Designing a minibinder against a DnaA domain-containing protein

The target is a chromosomal replication initiator protein DnaA domain-containing protein from Kaistiaceae, or possibly one domain of it.

Target sequence: MSESSRQLPLSLPHSAAMTREDFIVGRANQSAVALVDRYPDWPNPVALLVGPVGSGKTHLGQIWKAAAGASEIAARDLATAGLDELVGSGPVLVEDLHEEGVSQSALFHLLNLVRERRVSALLTSRVPLQALDFGLADLASRLRATVPAELSEPDDDLLALVVVKLFADRQLAVDPAVVDFISRRMERSLGAANRLVELLDHEALAAGRPITRQLAATVLSREAGDEPELPFDD

Starting design, an 85-residue minibinder: DDDDDEENKKKLISIKQALMSFLKKQIEKLKNNDDDDDDEEEIIFYKLVAAQVVSIFKKFYESGNYKLGYVYLSQLFKYVKAYAQ

Predicted starting complex, target first:
């Protein structure tokens, strides 16, 4: 499938570099990336991505959606959706099974349609299935038959690499010591990395100065103490 | 500055070659392992990183941003070495 990425939007805003080739793989996301990379060769047409906020779960789901030509729906919207039409259009990405208000009967019907129509579905959740309170035993059994792939919080090494990549995308070379400073102190999420790099770029440009440890410390302090602010120790 | 560009260009070429050699060695080790089940995911990882190395090198070499390419590939190499542990 050498041309599957040809149909990507001509211009993704700050995420134009979030193609499959730009997604950074490591211990925190290895099994999830392998699952997405094996599509359509899955042992079960339904797969499950599990990962906390900031693990890259949503980005990896979007990569799969693009590769599969899938439609997308939030799990909480399944009860009001035309499920036959949704599944009839092809593979489906179902976001955020962990959210309140997910209709278990609608999810079960979706999974049955996916199996019947022999299309694929990718489900996502912030928490493992064991932590979800599925009162419908048939649904719980069906979900346990999927092969879950887990993502965890990015470690310092992954965050540092992501930060360097994000700076490089903006044509910024930042001192490795500043990168290490940021990666050890920032919120442990890939989304936070993107937001932080964007802020640093903007602040440095506005001040007409390079991205230094001092600037990074200032921006990190403001982000950590936004509101409500804790008493300052000094 | 032209001298800095030549040094950074050499660094970029050198780090690319070293990283590709490291990745090839890791893949060869895994292909020679008796337990193949766990090796498929790791082989896939190293192959994906190899493709990423080629893409990063091409982008920064062709644009003349040798320092940026070197910094990025250096961080990627550090990360891959940690993964291989």
């Amino acid at each position: 499938m050498s041309e599957s990425s040809r149909q990507l939007p001509l211009s993704l805003p700050h995420s134009a570099a979030m193609t499959r080739e730009d997604f950074i793989v490591g211990r925190a996301n290895q099994s999830a990336v392998a699952l997405v990379d094996r599509y359509p060769d899955w042992p079960n047409p339904v797969a499950l991505l599990v990962g906390p906020v900031g693990s890259g779960k949503t980005h990896l789901g979007q990569i799969w959606k693009a590769a599969a030509g899938a439609s997308e729906i939030a799990a909480r919207d399944l009860a009001t959706a035309g499920l036959d039409e949704l599944v009839g259009s092809g593979p489906v990405l179902v976001e955020d099974l962990h959210e309140e208000g997910v209709s278990q009967s609608a999810l079960f019907h979706l999974l049955n349609l996916v199996r019947e129509r022999r299309v694929s579905a990718l489900l996502t959740s912030r928490v493992p299935l064991q932590a979800l309170d599925f009162g419908l035993a048939d649904l719980a059994s069906r979900l346990r038959a999927t092969v879950p792939a887990e993502l965890s919080e990015p470690d310092d090494d992954l965050l540092a690499l992501v930060v360097v990549k994000l700076f490089a995308d903006r044509q910024l070379a930042v001192d490795p010591a500043v990168v290490d400073f940021i990666s050890r102190r920032m919120e442990r999420s890939l989304g936070a990395a993107n937001r932080l790099v964007e802020l640093l770029d903007h602040e440095a440009l506005a001040a007409g100065r390079p991205i230094t440890r001092q600037l990074a410390a200032t921006v990190l302090s403001r982000e950590a103490g936004d509101e409500p602010e804790l008493p300052f120790d000094d | 500055d032209d001298d800095d560009d030549e040094e950074n260009k050499k660094k970029l070429i050198s780090i690319k070659q070293a990283l590709m050699s490291f990745l090839k060695k890791q893949i060869e080790k895994l292909k020679n392992n008796d337990d193949d089940d766990d090796d498929e995911e790791e082989i896939i990882f190293y192959k994906l990183v190899a493709a990423q190395v080629v893409s990063i090198f091409k982008k920064f070499y062709e644009s003349g941003n040798y320092k940026l390419g070197y910094v990025y590939l250096s961080q990627l190499f550090k990360y891959v070495k940690a993964y291989a542990q």

The site on the target joins a loop bearing Ile24, Val25 and Arg27 to a helical face bearing Leu161, Val164, Lys165 and Ala168. Acidic target residues, including Glu21, Asp22, Asp157 and Asp169, accompany this largely nonpolar surface. The binder meets it with its second and third helices, and every mutation below is in the binder. All structures and binding effects described here are computed predictions, not measurements.

Is Tyr79→Glu harmful or helpful to the complex? It is predicted to be very harmful. In the starting design, this tyrosine on helix 3 rests against the target's Gly26, Asp157, Leu158 and Leu161. The variant cannot be placed reliably, so its contacts are unknown, but a negative charge beside the target's Asp157 is a plausible problem. The starting sequence remains the working design.

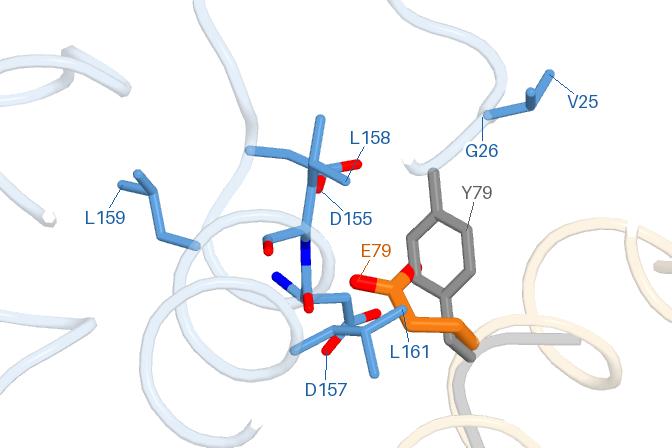
Tyr79→Glu is overlaid on the earlier pose near target Gly26, Asp157 and Leu161, with the old side chain gray, the new one orange and target residues blue. Dashes in these pictures mark polar contacts in a single prediction; the text goes by what most predictions agree on, which may be fewer bonds.

Should Tyr72→Phe be avoided? No, it boosts predicted binding. Either ring on helix 3 lies against the target's Leu161, Val164 and Lys165, and phenylalanine also reaches Ile24. Removing the hydroxyl probably suits this greasy patch, where a polar group is costly to bury. Elsewhere, binder Glu42 gains a salt bridge to target Arg27, and binder Leu48 meets target Val33 and Ala34. Phe72 joins the working design.

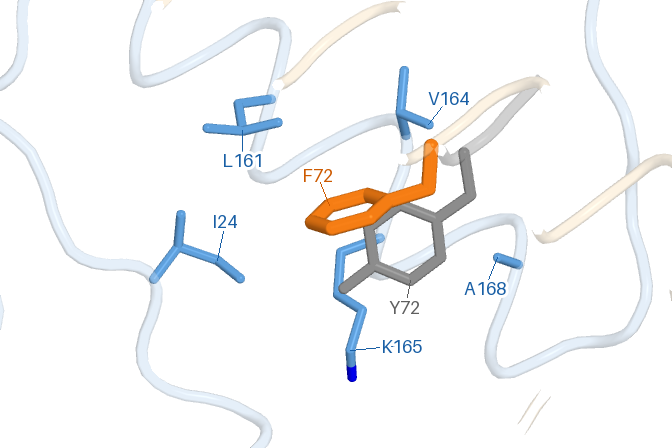
Tyr72→Phe is shown among target Ile24, Leu161, Val164 and Lys165.

Does Phe60→Leu undermine what the working design already does well? Yes, the prediction is much worse. Phenylalanine on helix 2 covers target Ala168, while leucine touches both that residue and Val164. However, the binder shifts, gaining some contacts but losing the bridge to target Arg27 and packing at Val25 and Gly26. The ring may help set the position of the whole helix, and it is retained.

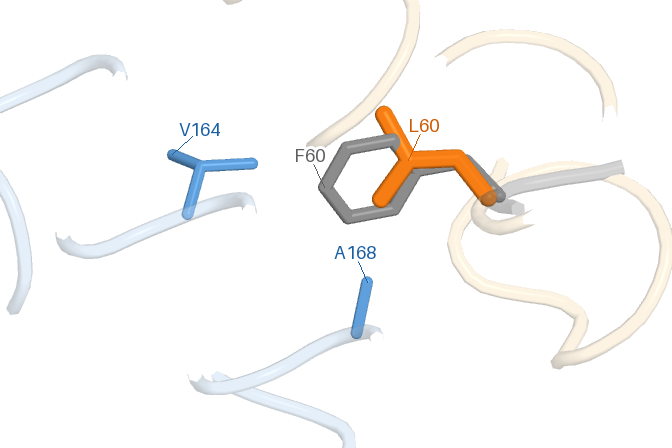
Phe60→Leu appears beside target Val164 and Ala168, with the old binder overlaid on the new pose.

Which way does affinity move with Ser55→Ala? It is predicted to stay put. Serine on helix 2 only grazes target Glu21, and alanine does the same, so the hydroxyl seems to contribute little. The working design keeps serine.

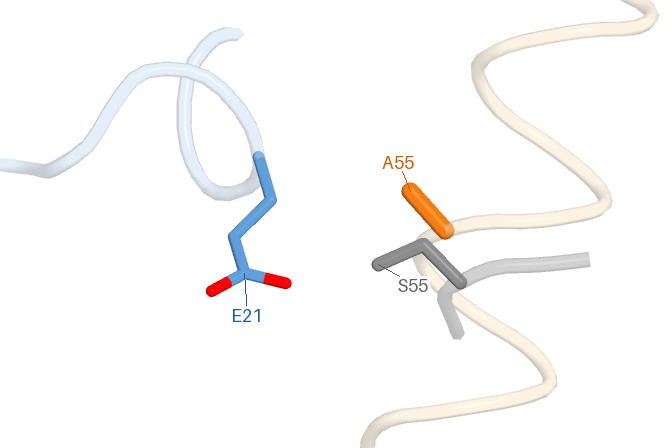
Ser55→Ala is shown next to target Glu21.

Is the Ile56→Met variant a better binder than the working design? Yes, it is predicted to be better. Both side chains sit on helix 2 against target Lys165, so the local contact alone does not explain the gain. Flexible, unbranched methionine may let the helices settle differently: binder Gln52 now meets target Val25 and binder Val71 meets target Pro176, although binder Leu68 and Gln75 give up some packing. Met56 is carried forward.

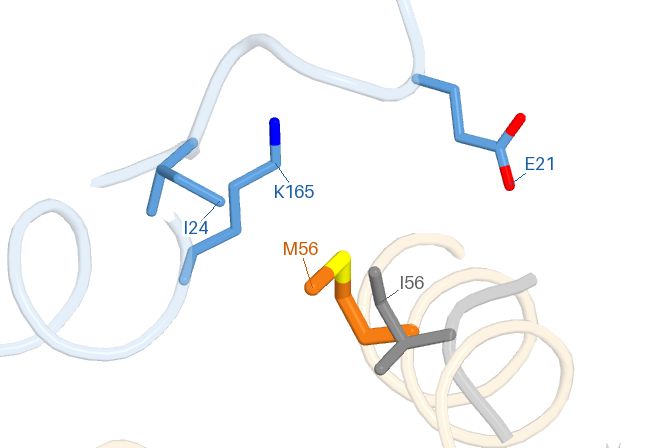
Ile56→Met is shown with target Glu21, Ile24 and Lys165.

Would Phe60→Ile disrupt binding? Yes, modelled binding weakens. Isoleucine loses the ring's hold on target Ala168 and finds no lasting partner. Despite some new packing elsewhere, binder Lys59 loses its salt bridge to target Asp169, and binder Gln52 its packing against target Ile24 and Val25. As with leucine, being hydrophobic appears insufficient without the ring's reach and shape. Phe60 stays.

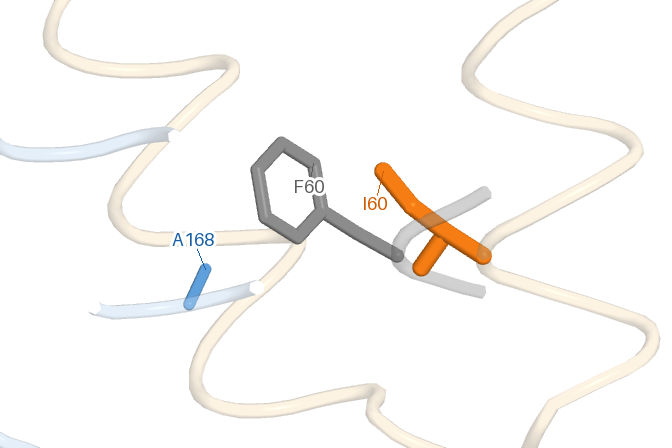
Phe60→Ile is shown beside target Ala168.

Is Ser55→His harmful or helpful? Neither, as the prediction is roughly neutral. Where serine hardly reaches the target, histidine leans on target Glu21 and hydrogen-bonds to its backbone and to target Asp22. Meanwhile, binder Leu48 loses touch with target Ala34. The new bonds may do little more than replace bonds to water, and the mutation is not kept.

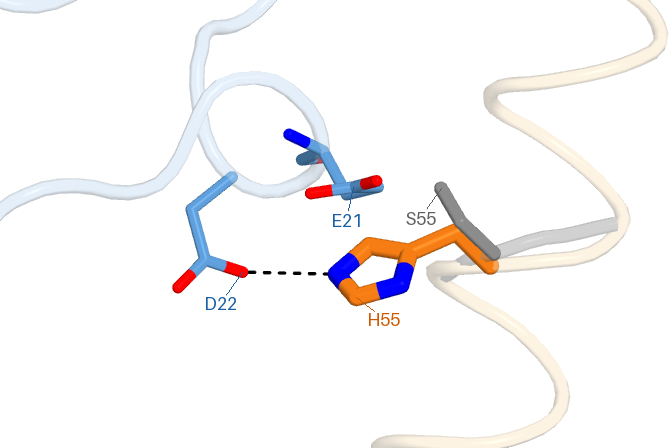
Ser55→His is shown with target Glu21 and Asp22.

Should Gln52→Phe + Tyr83→Lys be avoided? Yes, predicted binding drops sharply. Glutamine on helix 2 lies against target Ile24 and Val25 and hydrogen-bonds to the latter's backbone. Phenylalanine cannot make that bond and touches only Ile24. On helix 3, tyrosine's contacts with target Arg27 and Asp155 give way to a salt bridge from lysine to target Asp157. The binder shifts, and its Glu42 bridge breaks. Neither mutation can be blamed alone, and both are dropped.

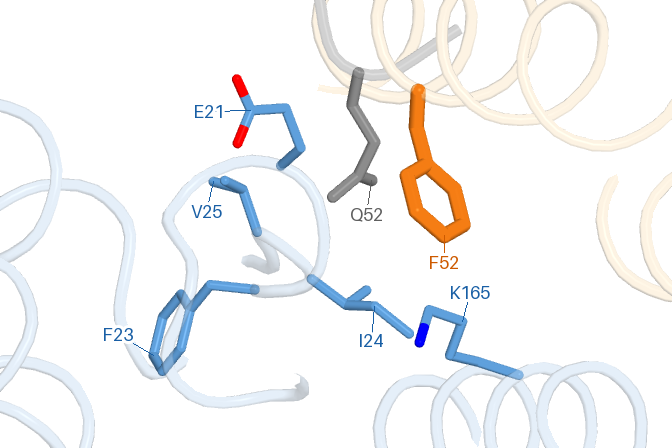
Gln52→Phe is shown near target Phe23, Ile24 and Val25.

Does Glu42→Asp undermine the working design? Yes, it is expected to bind less well. Glutamate on helix 2 forms the salt bridge with target Arg27, whereas aspartate makes no persistent contact. The charge is the same but the side chain is one carbon shorter, which suggests that reach matters here. Glu42 remains.

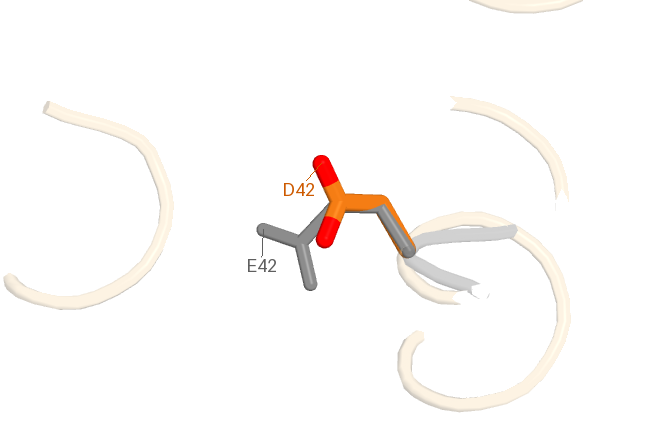
Glu42→Asp is shown with the old binder overlaid on the new pose and no target residue near enough to draw.

Which direction does affinity take with Phe60→Asn? Downward, according to the prediction. Small, polar asparagine fails to replace the ring's contact with target Ala168. Packing along binder helix 3 also changes, with gains at Leu68 and Gln75 and a loss at Val71. Together with leucine and isoleucine, this points to a need for a large aromatic side chain, so Phe60 is retained.

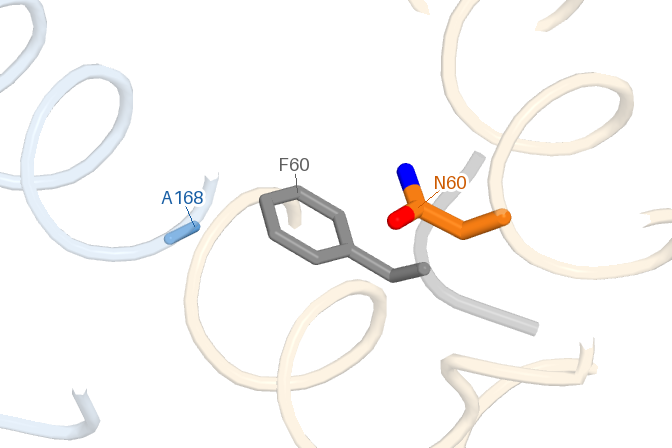
Phe60→Asn is shown beside target Ala168.

Does Gln52→Met + Leu76→Phe make a better binder than the working design? No, it is predicted to make a far poorer one. Methionine touches target Asp22 and Ile24 but lacks the amide that bonds to the backbone of target Val25. On helix 3, phenylalanine meets target Leu161 just as leucine does. The binder's Glu42 bridge also disappears. The missing hydrogen bond, crowding by the larger ring, or both could be responsible, and neither mutation is kept.

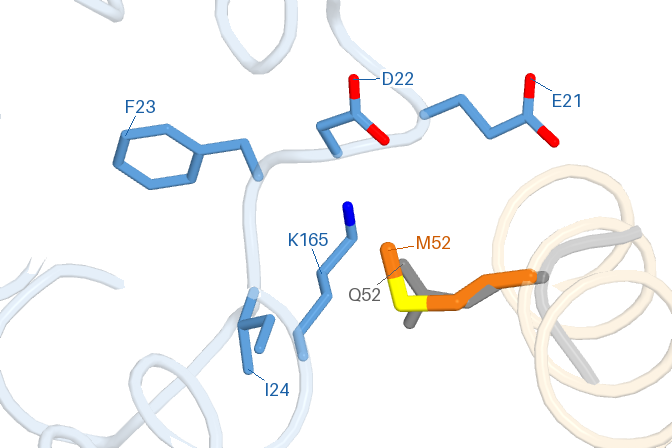
Gln52→Met appears near target Asp22 and Ile24, with the old binder overlaid on the new pose.

Would Val49→Ile + Tyr79→Asn disrupt binding? No, the pair enhances predicted binding. Position 49 on helix 2 has no stable target contact before or after. Tyrosine touches the target's Gly26, Arg27 and Asp157 and bonds to the Arg27 backbone, while asparagine sits against Asp157 and bonds to its backbone instead. Binder Phe45 gains contact with target Val25, and binder Gln75 with target Ala160 and Leu161. A small neutral amide may fit where charged glutamate does not, though the credit cannot be divided between the mutations. Both enter the working design.

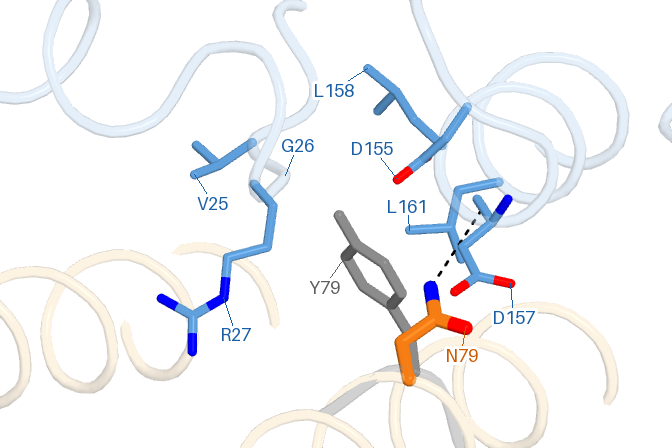
Tyr79→Asn is shown among target Gly26, Arg27, Asp157 and Leu161.

Is Tyr83→Asp harmful or helpful to the complex? Neither, since computed binding is about the same. Aspartate keeps tyrosine's contact with target Arg27 and adds a salt bridge to it, while binder Phe45 slips off target Val25. The bridge may simply offset the lost ring and packing. The working design keeps Tyr83.

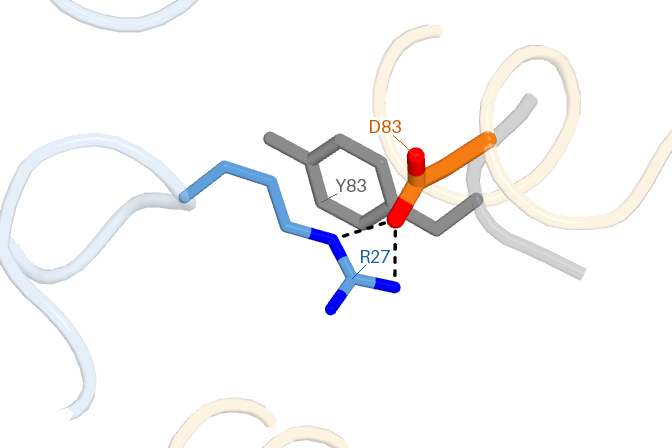
Tyr83→Asp is shown next to target Arg27.

Should Asp35→Gly be avoided? Not necessarily, as it is predicted to be neutral. This position lies in a binder loop, and neither residue engages the target consistently. That probably explains why removing a charge and adding flexibility matter so little. The mutation is not carried forward.

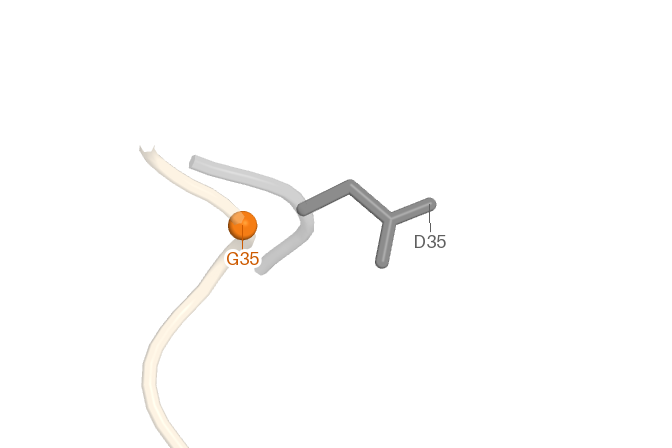
Asp35→Gly is shown with no target residue near enough to draw.

Does Leu48→Phe + Tyr83→Val undermine what the working design does well? Yes, predicted binding suffers badly. Leucine on helix 2 nestles against target Val25, Val33 and Ala34, whereas phenylalanine touches target Arg20 and Val25. Valine meets target Gln30 in place of tyrosine's partner, Arg27. The binder moves, losing its Glu42 bridge and the contacts of its Phe45 with target Gly26 and Arg27. The new ring may be too bulky, but its effect is not isolated. Both mutations are discarded.

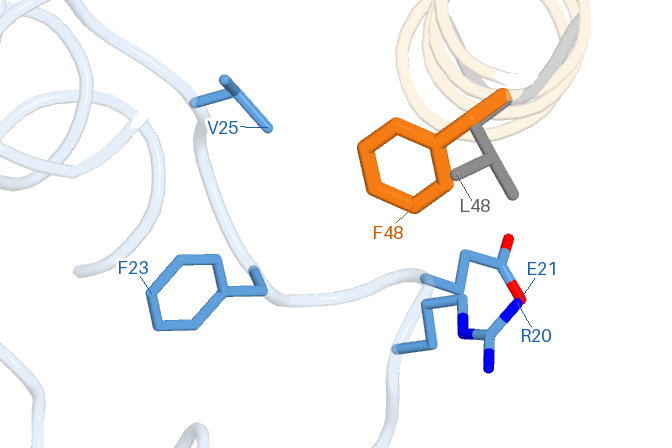
Leu48→Phe appears near target Arg20 and Val25, with the old binder overlaid on the new pose.

Which way does affinity move with Ser55→Phe + Tyr83→Arg? Steeply downward, by prediction. In the working design, the serine touches target Glu21 and the tyrosine rests on target Arg27. No trustworthy arrangement emerges for the variant, so contacts cannot settle the cause. Arginine might repel target Arg27, or phenylalanine might sit poorly beside the target's acidic Glu21 and Asp22. The working design is unchanged.

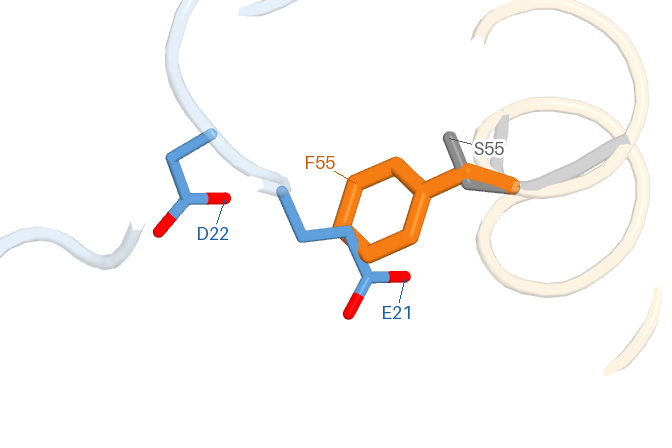
Ser55→Phe is overlaid on the earlier pose beside target Glu21 and Asp22.

Is the Phe72→His variant a better binder than the working design? No, it is modelled as a much poorer one. Phenylalanine fills the patch formed by target Ile24, Leu161, Val164 and Lys165, and with histidine the binder's placement becomes uncertain. A smaller, more polar ring probably suits this surface badly, in keeping with the preference for phenylalanine over tyrosine. Phe72 stays.

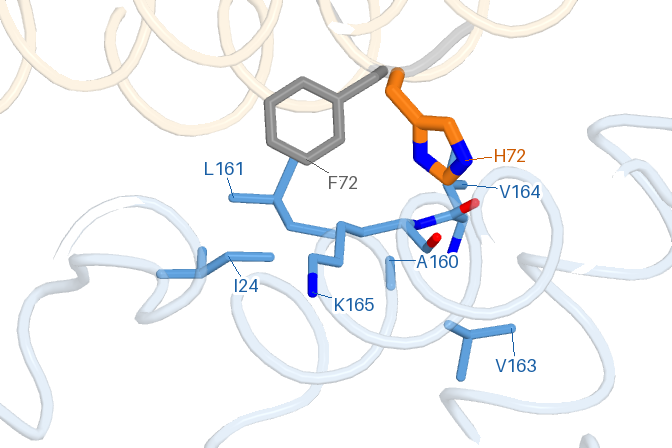
Phe72→His is overlaid on the earlier pose among target Ile24, Leu161, Val164 and Lys165.

The best design overall carries Val49→Ile + Ile56→Met + Tyr72→Phe + Tyr79→Asn. It is predicted to bind far better than the starting design, and its interface is modelled with confidence.

Final sequence: DDDDDEENKKKLISIKQALMSFLKKQIEKLKNNDDDDDDEEEIIFYKLIAAQVVSMFKKFYESGNYKLGYVFLSQLFKNVKAYAQ

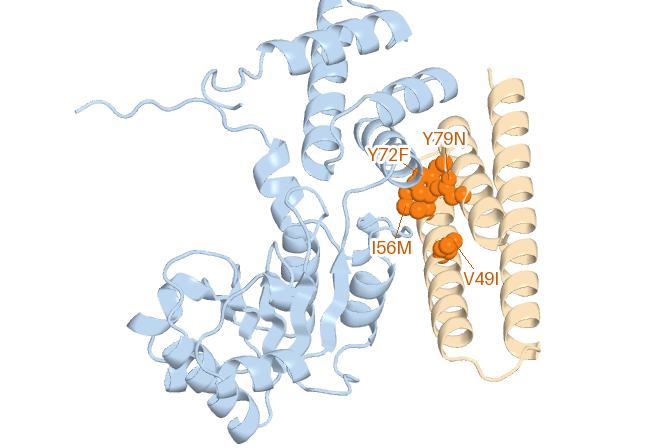
The final complex shows the target in pale blue and the binder in pale orange, with side chains that differ from the start as orange spheres.

Against this target, the predictions favor a nonpolar core with binder Phe72 on the patch around target Leu161 and Val164, binder Phe60 over target Ala168, and binder Met56 along target Lys165. The binder's Phe45, Leu48, Leu68, Val71 and Leu76 extend this packing. Among polar contacts, they favor a glutamate at binder position 42, long enough to reach target Arg27. They also lean toward neutral amides at binder positions 52 and 79, bonding to the target backbone at Val25 and Asp157, although that evidence comes from paired mutations.

In the binder, the predictions argue against polar rings at 72, smaller nonaromatic residues at 60, a shorter acid at 42 and glutamate at 79. Added bulk at 48 or 76 and positive charge at 83 are suspect, but appear only in combinations. Added polar contacts from binder positions 55 and 83 bring no predicted gain, so preserving the core and the hold on the target's loop appears to matter more than adding bonds around them.